# Designing a minibinder against YloU

The target is the putative alkaline shock family protein YloU from Lachnospiraceae.

Target sequence: MEKELDRSTYVLQEDESTGAVKIADDVVAMIAGIASTEVEGVASMAGNATNELMSMVGVKNMKKGVKVDVLDKVVEVDLALIMEYGYNIPVTSRKVQEKVKNAIENMTGLEVSSVNIRIAGVNMQKDR

Starting binder: GLDDEPLRLIFADEDLLELFKETVRENPEIDVSKYEFYVEDEDGVYEYKINPKGEVEEKIRLR

Structure prediction before any mutation:
């Protein structure tokens, strides 16, 4: 929280607990986005990115449409998805839940308590 | 287990919920008891109780 940035002092003052929580959120969000789009029937993550600064570093598509809340090693995940037309939304959503939960828990060791899925739209591609 | 809690599905509008209801009507193997259905739009948040036939039994304003 130092406004006058002394680069050497700031590096020594980096708060492990605050930094660790921030890093975990970003990592969890990226894992969730990747796992979600690997499920057949998910067209894309919805374009409601709330972190404009992260979009400048080129990983915005992976975190786009993902909100995570990490508290005491427990994760709640909110996903906003565009579904492919013609897929069974309930079944596809269950597959997303399972894949995201497994990916986060296997890669981070955190426990996923919930995966909430927002259906933001359906991709109406005919040549699908 | 994995199914201790229903999966929350939150639709951006009622038109998207209608597509889901049609899916339930066309796919009777879907167990609606494994899901919770919501619409969250600019008017508020509503929960929909949907039966196995894909019909809305109740619409509850939550916010």

Every structure and outcome here is a computational prediction, and none has been measured.

## The paired strands and the first helix

The first mutant carries L9K. In the starting binder, which is the reference until a mutant improves on it, L9 lies in the first strand against target I117. The mutation severely compromises predicted affinity, and the model no longer places the binder reliably. A charged lysine is probably a poor substitute for leucine against this hydrophobic side chain.

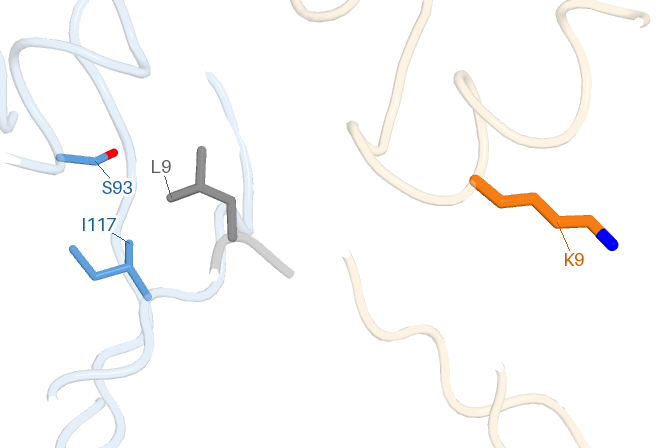
L9K laid onto the reference pose near target S93 and I117, with the old side chain gray, the new one orange and target residues blue. Each close-up shows one of several predicted models, with close polar atoms joined by dashes; the discussion ignores those that don't recur across predictions.

L7A+S33R+P52S changes binder L7, a strand residue resting on target S93, R94, Q97 and I117, and two loop residues with no lasting target contact. Relative to the reference, it makes the modelled interaction far weaker, leaving no dependable binding geometry. Lost leucine packing is the simplest explanation, although the loop mutations may contribute.

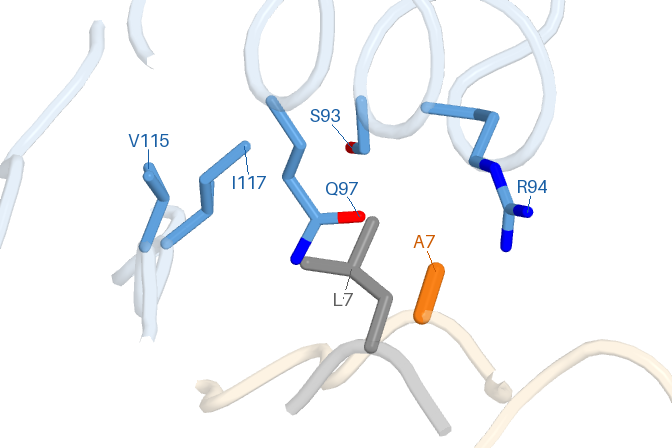
L7A with target S93, R94, Q97, V115 and I117.

E5G+L16F alters binder E5, a loop residue that grazes target R94 and S113, and binder L16, which reaches from the first helix to target A120, G121 and V122. Due to this pair, the predicted interaction is badly undermined, and the binder's position becomes uncertain. Either a looser loop or a bulkier helix residue could be responsible.

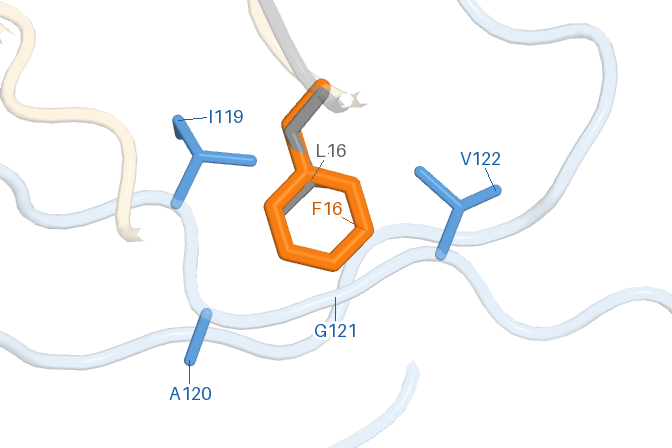
L16F laid onto the reference pose beside target I119, A120, G121 and V122.

In D3I+R8Y, binder D3 is a loop residue without a regular partner. Binder R8 lies against target N116, hydrogen-bonds to it, and pairs its backbone with that of target I117. The mutations sharply compromise predicted affinity, and no convincing complex forms. An aromatic ring may suit position 8 less than a flexible chain, but its effect cannot be separated from that of D3I.

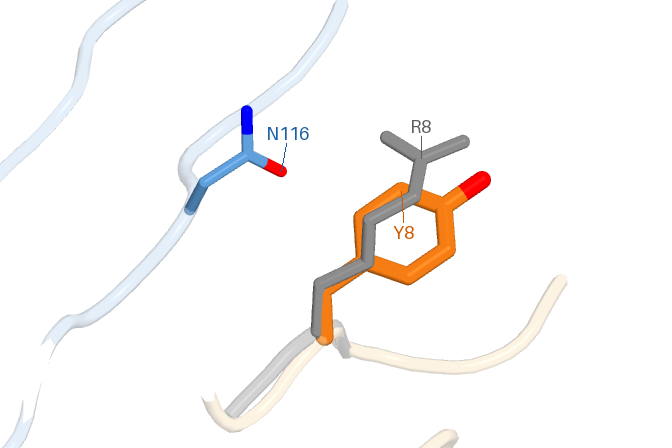
R8Y laid onto the reference pose next to target N116.

R8P changes only that arginine, with its links to target N116 and I117. Relative to the reference, it makes the computed interaction much weaker, with no trustworthy placement of the binder. Proline lacks an amide hydrogen and restricts the backbone, so it probably disrupts the pairing between the binder and target strands.

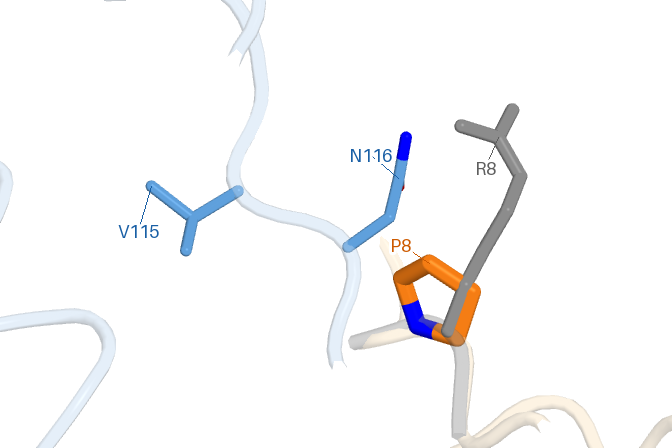
R8P laid onto the reference pose next to target V115 and N116.

L16F now appears alone, replacing the binder leucine that covers target A120, G121 and V122. Due to this mutation, the predicted interaction is severely undermined, and the model cannot settle on a complex. L16F is therefore enough to cause a large loss without E5G. The rigid ring is probably too bulky for the space between the helix and the target.

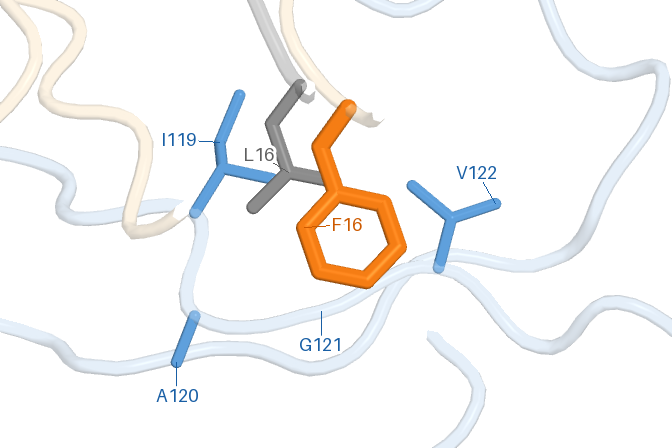
L16F with target I119, A120, G121 and V122.

## The rim around target N88, R118 and K101

N27D changes a binder residue in the loop after the first helix, where asparagine only brushes target N88. The mutation boosts predicted affinity, and this mutant becomes the reference. D27 now hydrogen-bonds to target N88. A carboxylate is a stronger acceptor than an amide of similar size, which plausibly turns a passing contact into a stable one.

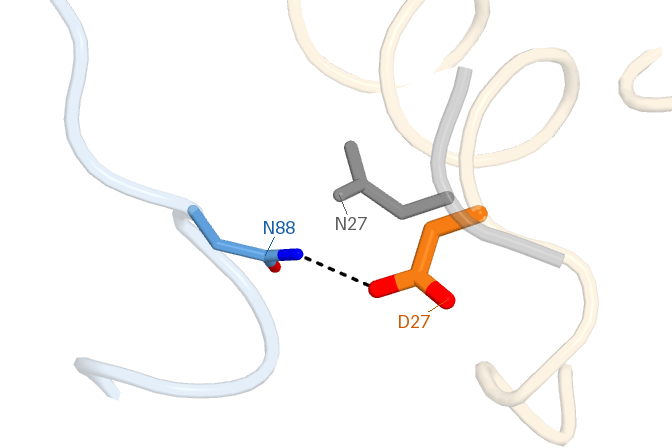
N27D with target N88.

T23S+E40Y changes binder T23, a helix residue against target N88 and P90, and binder E40, a second-strand residue with a salt bridge and a backbone hydrogen bond to target R118. Relative to the reference, it makes the modelled interaction weaker. S23 keeps both partners, whereas Y40 has no persistent contact, so losing the links to R118 is the likelier cause.

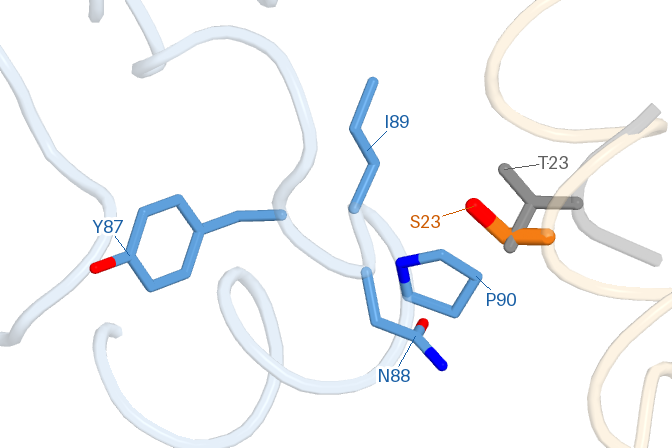
T23S with target Y87, N88, I89 and P90.

T23V+E40D revisits the same binder residues, which touch target N88 and P90, and target R118, respectively. The predicted interaction is essentially undisturbed, and the reference stays. V23 packs as threonine does, D40 retains both links to R118, and binder L16 gains contact with target A120. This suggests that charge matters more than length at position 40, and that the hydroxyl at 23 is dispensable.

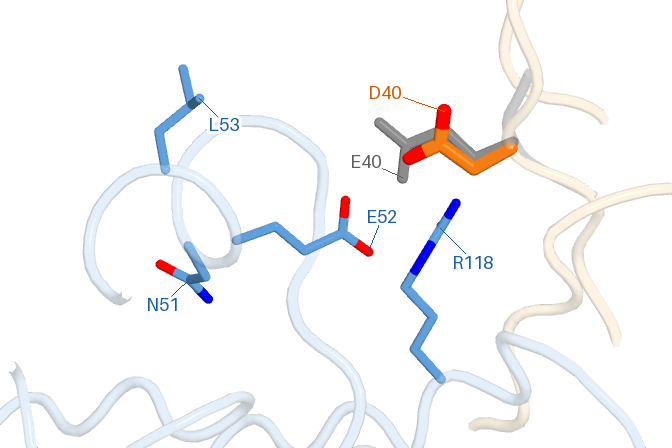
E40D with target N51, E52, L53 and R118.

D4P falls in the binder's N-terminal loop, where aspartate has no consistent target contact. The mutation compromises predicted affinity. P4 finds no partner either, and binder L2 loses its packing against target K101. Proline may restrict the loop in a way that draws L2 away, an indirect effect on the interface.

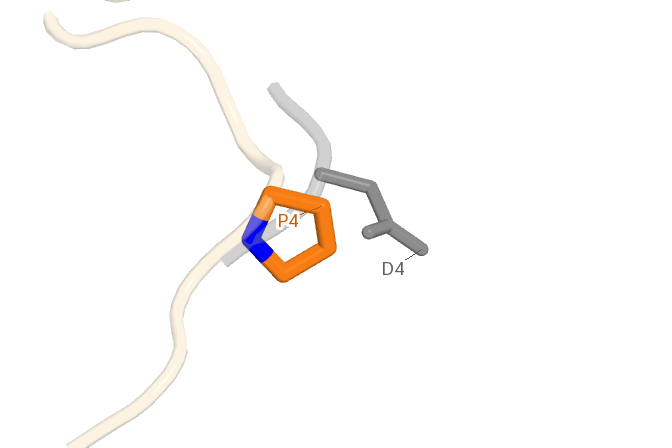
D4P, with no target residue close enough to be drawn.

## The strand pair and its flanks

In I10T+T23D, binder I10 forms backbone hydrogen bonds with target I117 and I119 and leans on target R118, while binder T23 touches target N88 and P90. Relative to the reference, the pair makes the computed interaction stronger, and both mutations join N27D in the new reference. T10 preserves the strand contacts, as befits another β-branched residue. D23 keeps its packing and adds a hydrogen bond to the backbone of target I89. That bond may explain the gain, though neither mutation is tested alone.

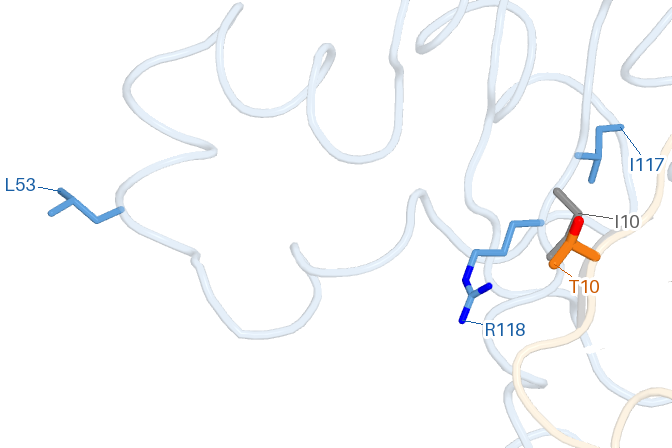
I10T with target L53, I117 and R118.

F11L+I30G+E40L replaces binder F11, a strand residue against target I119, binder I30, a loop residue on target P90, and binder E40, the salt-bridge partner of target R118. Due to these mutations, the predicted interaction is greatly undermined, and no reliable arrangement emerges. Shrinking two hydrophobic side chains while removing a charge pair probably costs too much support, but their separate shares are unknown.

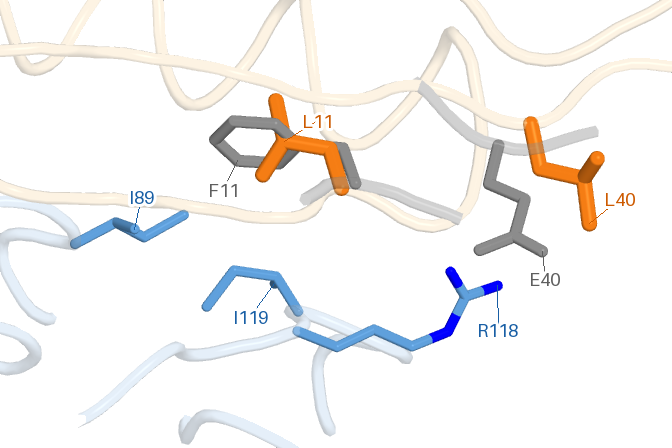
E40L and F11L laid onto the reference pose with target I89, R118 and I119.

R8M+E40K changes binder R8, which contacts target N116 and the I117 backbone, and binder E40, which pairs with target R118. The mutations compromise predicted affinity. M8 keeps the contacts of arginine, but K40 hardly reaches R118. Replacing an attraction with like charges is the more probable cause.

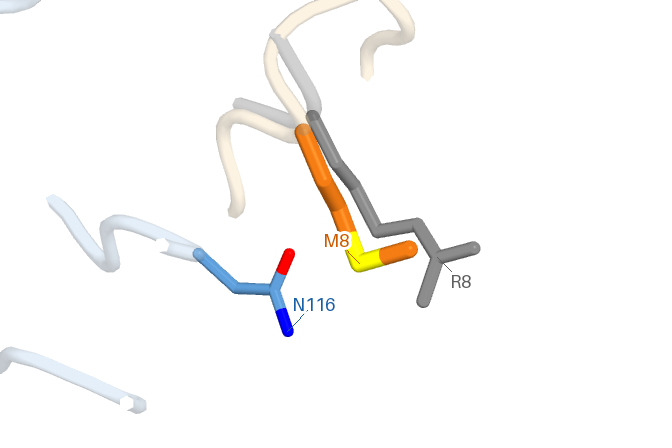
R8M with target N116.

F11G+E40Q substitutes the binder phenylalanine on target I119 and the glutamate paired with target R118. Relative to the reference, it makes the modelled interaction far weaker, leaving the binding mode unresolved. Glycine offers no side-chain packing and tends to destabilize strands, while glutamine cannot form a salt bridge. Both may contribute.

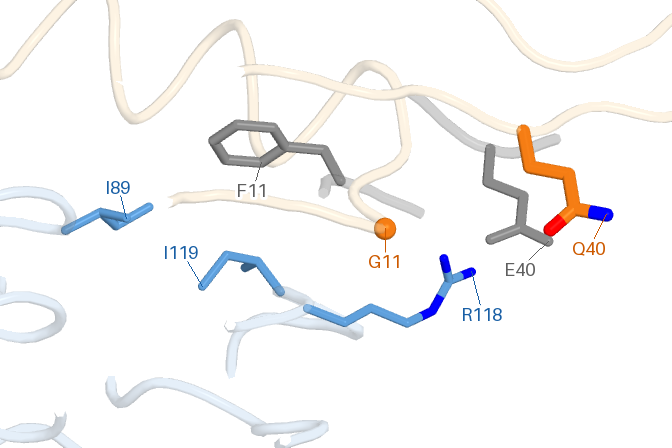
F11G and E40Q laid onto the reference pose with target I89, R118 and I119.

R8Q+L16I alters binder R8, beside target N116 and I117, and binder L16, over target A120, G121 and V122. The predicted interaction is largely undisturbed, and neither mutation is kept. Q8 maintains the same contacts, while I16 trades target A120 for I119. Position 8 apparently needs no positive charge, and position 16 seems to accept another aliphatic residue of leucine's size.

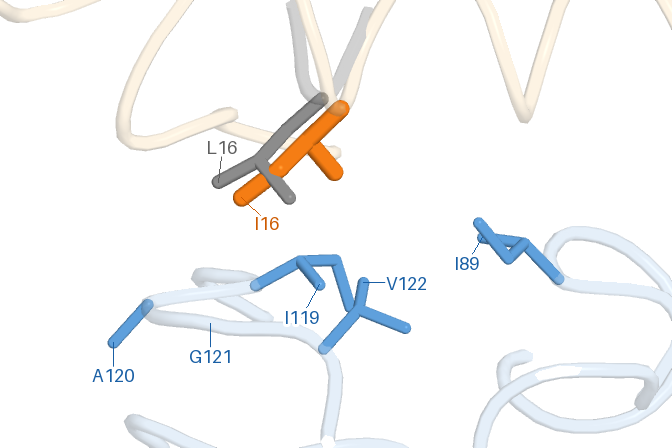
L16I with target I89, I119, A120, G121 and V122.

## Along the target helix and neighboring strand

L2I changes the binder loop residue that lies across target Q97, K101 and S114. The mutation spares predicted affinity, and the reference is unchanged. I2 nevertheless makes no sustained contact with the target. This packing thus seems to contribute little, which casts doubt on its loss as the whole explanation for D4P.

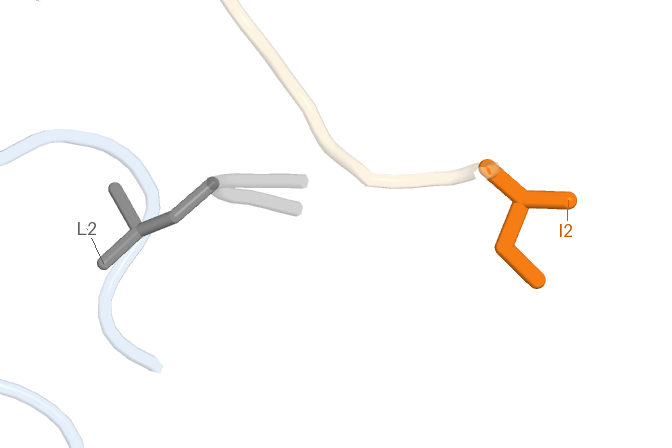
L2I, with the old binder laid onto the new pose and no target residue close enough to be drawn.

L9E returns to the binder strand leucine against target I117. Relative to the reference, it makes the computed interaction weaker. E9 still touches I117 and adds a hydrogen bond to target S93, while binder F20 gains contact with target I89. These additions probably fail to repay the cost of partly burying a charge, consistent with L9K.

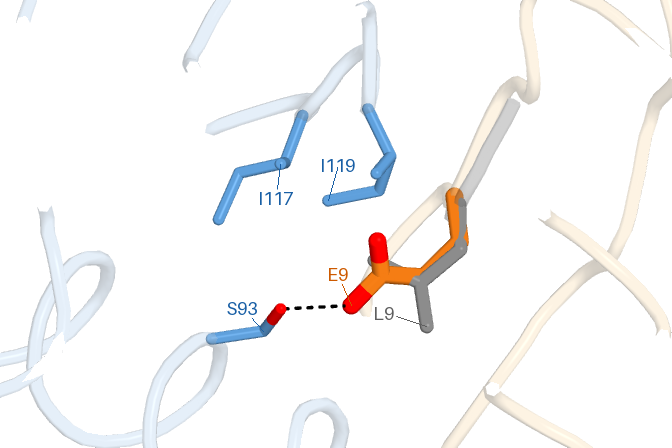
L9E with target S93, I117 and I119.

R8K+F37L+E57V changes binder R8, which meets target N116 and the I117 backbone, along with binder F37 and E57, residues of the second and fourth strands that have no stable target contact. Due to these mutations, the predicted interaction is greatly reinforced, and all three enter the reference. K8 keeps the contacts of arginine, L37 and V57 remain outside the interface, and binder L9 gains packing against target S93. These contacts hardly explain so large a gain. An adjustment of the binder's own fold is possible, but no single mutation can be credited.

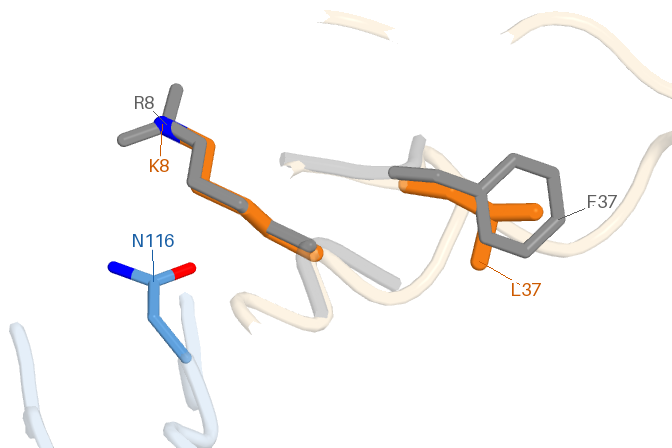
R8K and F37L with target N116.

K34A+D43N alters two binder loop residues: K34 hydrogen-bonds through its backbone to target R94, and D43 has no regular target partner. The modelled interaction is about the same, and the mutations are not carried forward. A34 retains the bond, as expected for one made by the backbone, and N43 remains unengaged. Binder D27 loses its hydrogen bond to target N88, so that bond may be dispensable in this background.

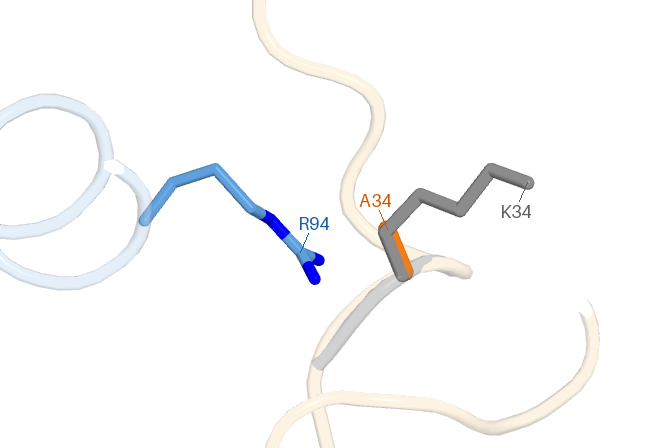
K34A with target R94, the old binder laid onto the new pose.

## The whole interface

The best design overall is the R8K+F37L+E57V mutant, which also inherits N27D and I10T+T23D. It is predicted to bind far better than the starting binder, and its interface is modelled with confidence.

Final binder: GLDDEPLKLTFADEDLLELFKEDVREDPEIDVSKYELYVEDEDGVYEYKINPKGEVVEKIRLR

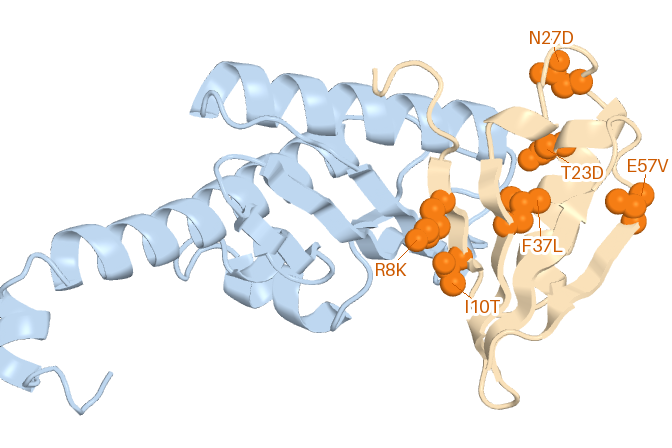
The final complex, with the target pale blue, the binder pale orange and side chains that differ from the start as orange spheres.

The predictions favor a binder whose residues 8, 10 and 12 pair through their backbones with target I117 and I119. Hydrophobic side chains support this pairing: binder L7 on target S93, R94 and Q97, binder L9 on target S93 and I117, and binder F11 on target I119. Position 8 accommodates the flexible polar chains of lysine, arginine or glutamine, and position 10 takes threonine or isoleucine.

On the binder helix, they favor leucine or isoleucine at 16 against target G121 and V122, with binder L19 alongside. Binder F20, I30 and Y35 supply nonpolar surface around target P90. Acidic residues suit the rim: aspartate at 23 for the target I89 backbone, aspartate at 27 for target N88, and glutamate or aspartate at 40 for target R118. Binder K8, L37 and V57 are favored as a set.

Single mutations argue against a charge at binder position 9, phenylalanine at 16, and proline at 4 or 8. With less certainty, because the evidence comes from combined mutations, the predictions also disfavor smaller side chains at 7, 11 or 30, tyrosine at 8, and loss of the negative charge at 40.